The target is a Toprim domain-containing protein, or possibly one domain of it, from a Hadesarchaea archaeon.

Target sequence: MPKVREEGALGRRTIEGLDAELIEEAREALTEVEEYAAEGVPILVEGKKDREALERLSIRGTILELSRGGRMLNLLESLKYKRVLILTDFDTKGRELASFCCKHLVKLGVEPILEPYQKLRKLRKKFKEVESLVKLRTLLERIEWRGQKTTSWKGVQ

Starting nanobody, numbered sequentially along the chain: QVQLQESGGGLVQAGDSLRLSCTTSGSIFRPGAMGWFRQAPGEEREFGASISRLGRTEYADSVKGRFTISRDNAKNTVYLQMNSLKAEDTAVYYCAASRGFGGFAEGPPDYWGQGTQVTVSS

Folding the sequences together gives this model.
Amino acid sequence: MPKVREEGALGRRTIEGLDAELIEEAREALTEVEEYAAEGVPILVEGKKDREALERLSIRGTILELSRGGRMLNLLESLKYKRVLILTDFDTKGRELASFCCKHLVKLGVEPILEPYQKLRKLRKKFKEVESLVKLRTLLERIEWRGQKTTSWKGVQ
Amino acid sequence: QVQLQESGGGLVQAGDSLRLSCTTSGSIFRPGAMGWFRQAPGEEREFGASISRLGRTEYADSVKGRFTISRDNAKNTVYLQMNSLKAEDTAVYYCAASRGFGGFAEGPPDYWGQGTQVTVSS
Repeated sequence: MPKVREEGALGRRTIEGLDAELIEEAREALTEVEEYAAEGVPILVEGKKDREALERLSIRGTILELSRGGRMLNLLESLKYKRVLILTDFDTKGRELASFCCKHLVKLGVEPILEPYQKLRKLRKKFKEVESLVKLRTLLERIEWRGQKTTSWKGVQ
Repeated sequence: QVQLQESGGGLVQAGDSLRLSCTTSGSIFRPGAMGWFRQAPGEEREFGASISRLGRTEYADSVKGRFTISRDNAKNTVYLQMNSLKAEDTAVYYCAASRGFGGFAEGPPDYWGQGTQVTVSS
């Protein structure tokens, strides 16, 4: 079980050597990606490996690959969605590609969603690609925050 | 340790409005779905309203149109605006939160607050 450790004079917490606040923010971001996908918002990724990684994460929805040769602008211009989530790789090239897509989508009247990407990028020293998010989820699944619970309730009807 | 702290309960007259707040504290945990349940004396705790991380709402039929749930993600706070209150709304109101994005249809909330009393007199 990963341990939450407190380090330094400011009481900063870590989980397996990573900043615990950044890890929790990444969990938040993956939760948001899952919700956007469930709402029918398409996710733009760089290539096939990234799409397959999201499918392994059980993120179900429309996943569109940007690495279709020189036809990326045709893809962006053909989108019939009001919003798209951009999820390119987290390295420098991936950030530049995200910026390029964002600028073009705005010109086309399509809202680019970047907040989950920006949160996940903060861990780019360890998780550089969308493909590596499978490993991040495995870490996140081992972390449990304790709190008060009750054992009885009526659920949604 | 995750703590959900409700506030804003009290005694009001039928027809009045009341606003409940619930803040997540005591941890770096950032809630996914949040919501409100209520429990009248002698009854089981029942669903009132929920709001997803991205703002999708769901309401029990008994409160639909009168209650509005909203959230402020920067403050990890959820609100319940309760309008046109009735005696039947008298209950302890519990804040709830989950790790996941969905409402509470697929499973129980992960965390509960201690509750705040709302009493509606006629």

Every structure and outcome here is a prediction, with no binding experiment behind it.

## Histidine at 101

The binder's F101, in CDR3, rests against the target's E34, E35 and A38. Can F101H do the same job? The calculation strongly disfavors it and cannot place the binder reliably. The smaller, more polar ring probably covers this patch less well.

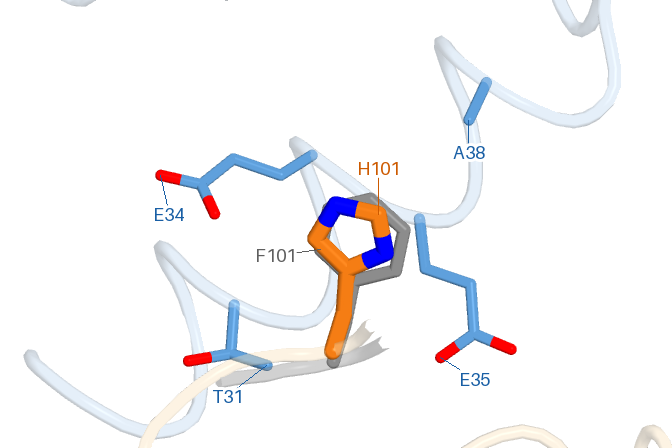
F101H near target T31, E34, E35 and A38, with the old side chain gray, the new one orange and target residues blue. Only one of the repeated predictions is pictured each time, with dashes for its possible hydrogen bonds; the discussion ignores those that don't recur across predictions.

## Tyrosine at 56

In CDR2, the binder's R56 only grazes target E35 and E39. What does R56Y do? It ranks far below the baseline, still the starting design, and its position is uncertain. Even with little direct contact, a positive charge may matter near these glutamates.

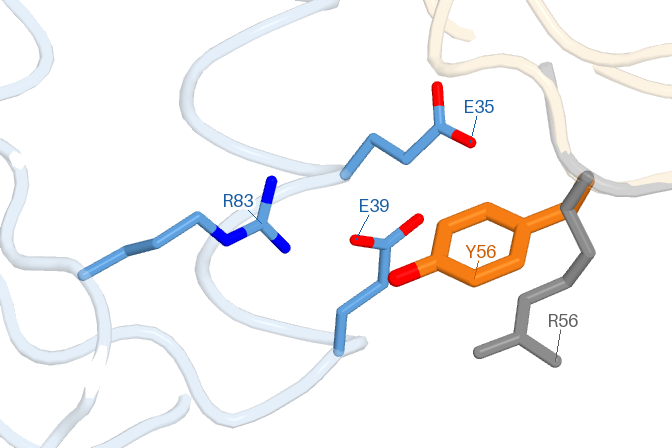
R56Y overlaid on the baseline pose, near target E35, E39 and R83.

## Serine at 100

Is there room for G100S, where a CDR3 glycine brushes target T31? Predicted binding is much weaker, with no dependable docking arrangement. The loop may need glycine's small size or backbone freedom.

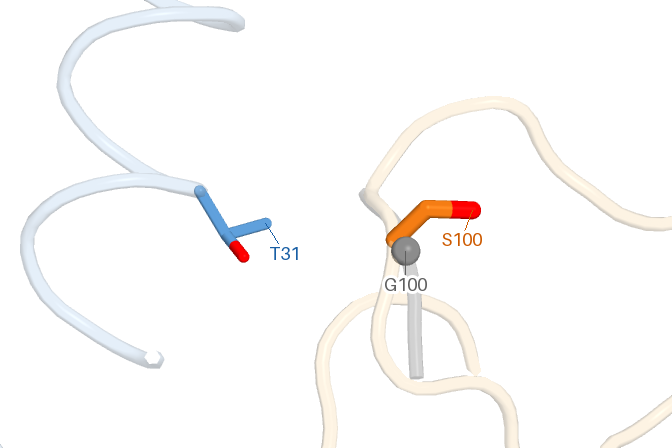
G100S beside target T31.

## Glycine at 27

The binder's S27, in CDR1, makes slight contact with target W145. How does S27G fare? It underperforms in silico. G27 has no consistent contact with the target, and its flexibility may loosen the loop.

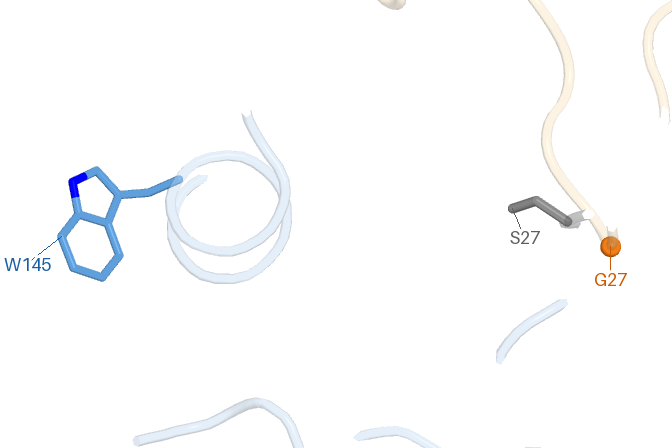
S27G near target W145.

## Threonine at 28

Next door, the binder's I28 lies against target A20, E21, E24 and W145. Does I28T suit this spot? It scores far below the baseline and yields no trustworthy pose. Threonine is also branched, but likely offers too little nonpolar surface.

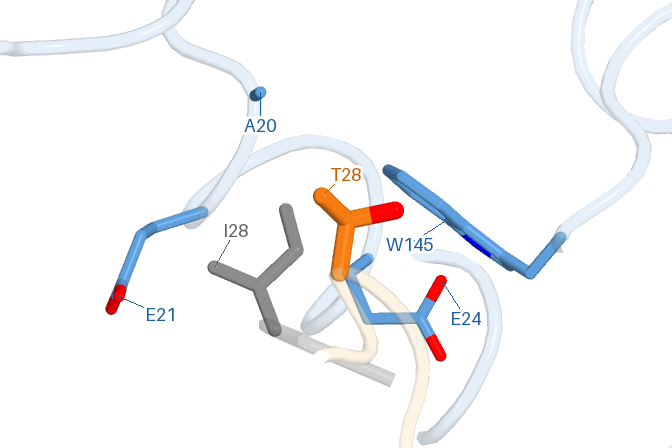
I28T overlaid on the baseline pose, with target A20, E21, E24 and W145.

## Arginine at 102

G102, in the binder's CDR3, has no persistent target contact. What happens with G102R? This step ranks higher and becomes the baseline. R102 finds no steady partner either, and the binder's R53 loses its backbone hydrogen bond to target E35, so contacts do not explain the gain. Longer-range attraction to the acidic surface is one possibility.

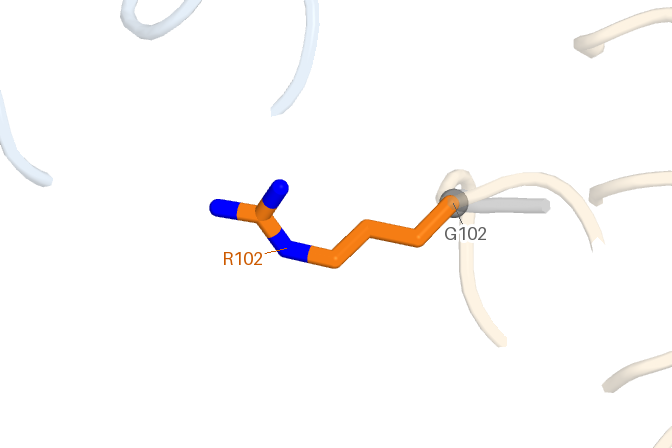
G102R, with no target residue close enough to draw.

## Alanine at 54

The binder's L54, in CDR2, nestles against target E32, E35 and Y36, and its backbone hydrogen-bonds to E35. Is the short side chain of L54A enough? The replacement is heavily disfavored, leaving the binder's placement unresolved. A methyl group probably cannot fill the space leucine occupies.

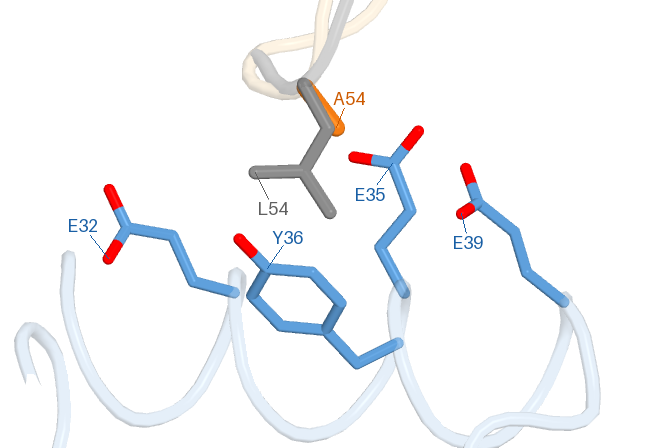
L54A overlaid on the baseline pose, near target E32, E35, Y36 and E39.

## Tyrosine at 54

What about L54Y, which offers the same three target residues a ring in place of leucine? It ranks far lower, and no reliable complex emerges. With both a smaller and a larger residue faring poorly, the site seems to select for shape.

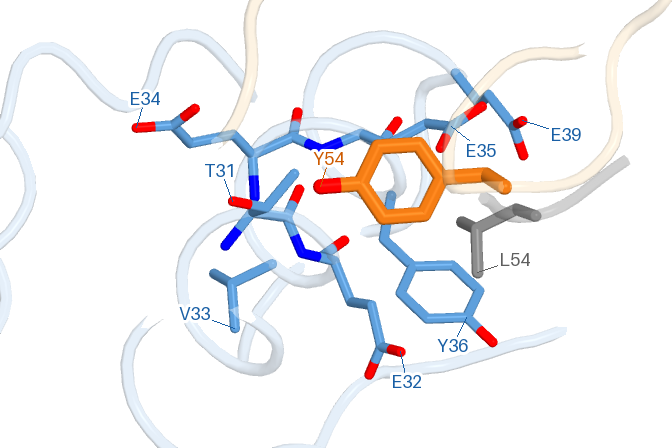
L54Y overlaid on the baseline pose, with target residues including E32, E35 and Y36.

## Glutamate at 30

In CDR1, the binder's R30 forms salt bridges with target E25 and E28, leans on E24, and makes backbone hydrogen bonds to E24 and R27. How does reversing its charge with R30E play out? Predicted binding weakens sharply, and the pose is uncertain. Glutamate would give up both salt bridges and face like charges.

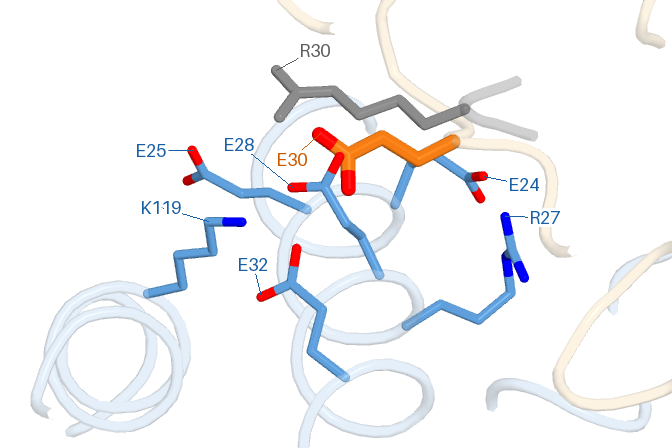
R30E overlaid on the baseline pose, with target residues including E24, E25, R27 and E28.

## Tyrosine at 30

Can R30Y, large but neutral, stand in for that arginine among the target's glutamates? It too scores far below the baseline, without a convincing pose. Since tyrosine brings no repelling charge, losing the positive one is the likely problem common to both replacements.

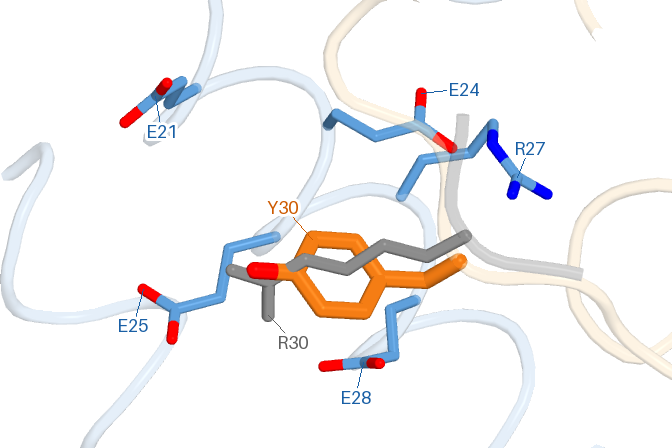
R30Y overlaid on the baseline pose, near target E21, E24, E25, R27 and E28.

## Lysine at 53

The binder's R53, in CDR2, forms salt bridges with target E28 and E32, but also sits near the positively charged K119. What does R53K change? It outperforms the baseline in silico and is carried forward with G102R.

K53 keeps only the E28 contact and salt bridge, and is no longer close to K119. Elsewhere, the binder's R99 gains a backbone hydrogen bond to target T31, while its F29 loses touch with target R27 and W145. Less repulsion from K119 may help, though several contacts change together.

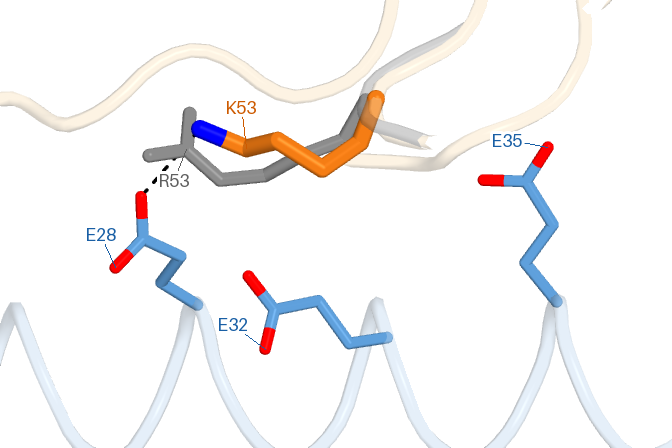
R53K near target E28, E32 and E35.

## Lysine at 101

Two of the three target residues under the binder's F101, E34 and E35, are acidic. How does F101K compare? It ranks much lower.

K101 merely skims target T31, while the binder's R102 takes up contact with E34 and E35. Binder G100 gains a backbone hydrogen bond to T31, R99 loses its own, and R30 lets go of target E24. Charge apparently cannot replace a broad ring here.

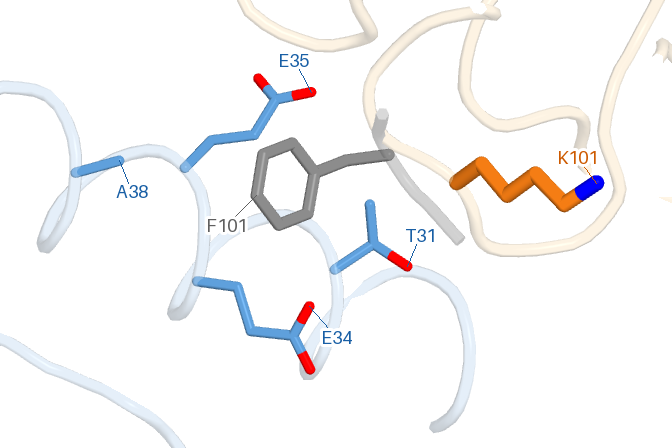
F101K with target T31, E34, E35 and A38.

## Glycine at 105

A105, in the binder's CDR3, lightly touches target V156. Does removing its methyl group with A105G matter? The calculation disfavors it by a wide margin. The pose shifts, with G105 grazing target E144 and binder P109 meeting target W153. Alanine may help hold the loop's shape.

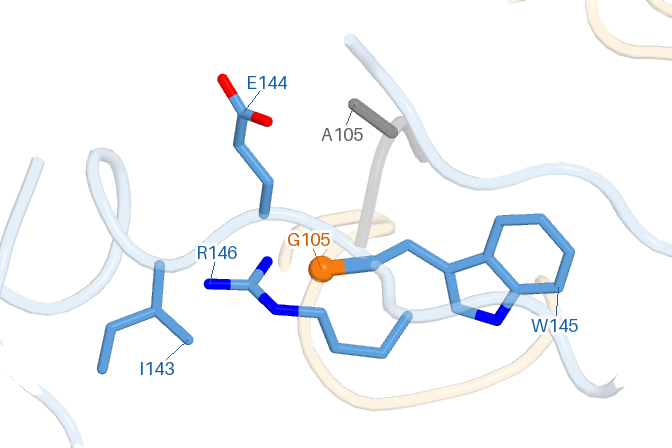
A105G near target I143, E144, W145 and R146, with the old binder overlaid on the new pose.

## Phenylalanine at 54

In the current baseline, binder L54 touches target E35 and Y36 and keeps its backbone hydrogen bond to E35. How does L54F, a ring without a hydroxyl, perform? It scores below the baseline. The binder adopts a different pose, putting F54 against target L57, R137 and E141. As with tyrosine, the ring probably fits leucine's site poorly.

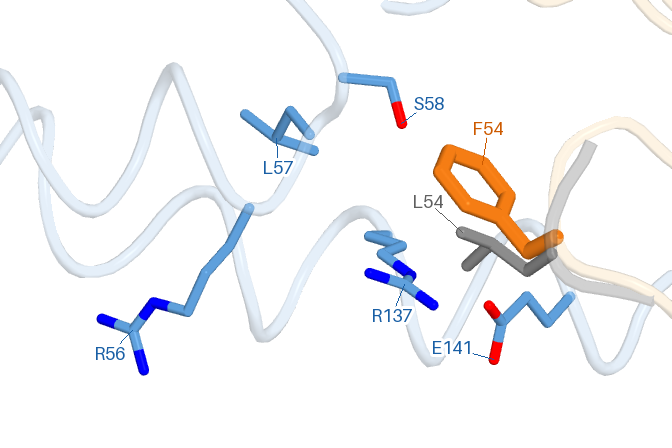
L54F near target residues including L57, R137 and E141, with the old binder overlaid on the new pose.

## Tyrosine at 101

What if F101Y adds a hydroxyl to the binder's ring lying on target E34, E35 and A38? Predicted binding is stronger, and the replacement is kept. Y101 touches the same three residues, so no new partner accounts for the gain. Unlike histidine or lysine, it preserves the six-membered ring, and its hydroxyl may suit the polar surroundings.

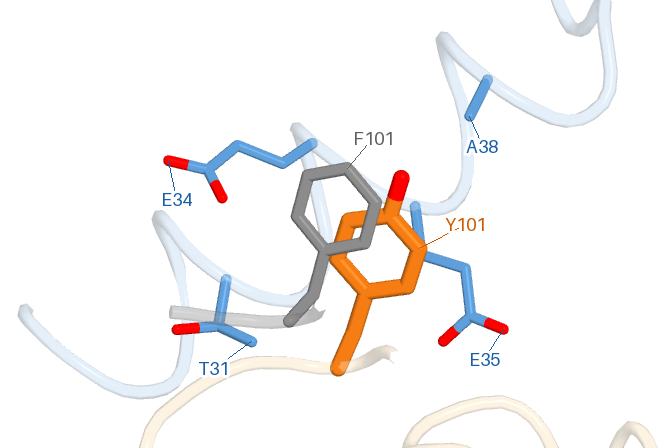
F101Y with target T31, E34, E35 and A38.

## What the target asks of a binder

The best design carries R53K+F101Y+G102R. It ranks far above the start, with a confidently predicted interface.

Final sequence: QVQLQESGGGLVQAGDSLRLSCTTSGSIFRPGAMGWFRQAPGEEREFGASISKLGRTEYADSVKGRFTISRDNAKNTVYLQMNSLKAEDTAVYYCAASRGYRGFAEGPPDYWGQGTQVTVSS

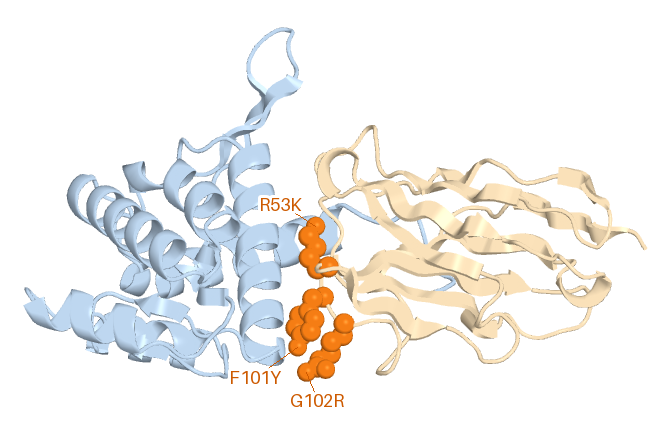
The final complex, with the target pale blue, the binder pale orange and the changed side chains as orange spheres.

The predictions favor a binder that meets this helical, glutamate-rich surface with well-placed positive charges. In the final model, binder R30 pairs with target E25 and E28, K53 with E28, and R99 with E144. Arginine is also preferred at binder positions 56 and 102, despite little direct contact in their steps.

Shape appears to matter too. The calculation favors the binder's isoleucine at 28 against target A20 and E21, leucine at 54 against E32, E35 and Y36, and a six-membered aromatic ring at 101, ideally tyrosine, over E34, E35 and A38. Target E35 also takes hydrogen bonds from binder S52 and the backbones of K53 and L54.

The replacements to avoid, by these predictions, are those that remove the charge at 30 or 56, shrink 28, put alanine or a ring at 54, or put histidine or lysine at 101. The binder's small loop residues S27, G100 and A105 also rank above the alternatives tried.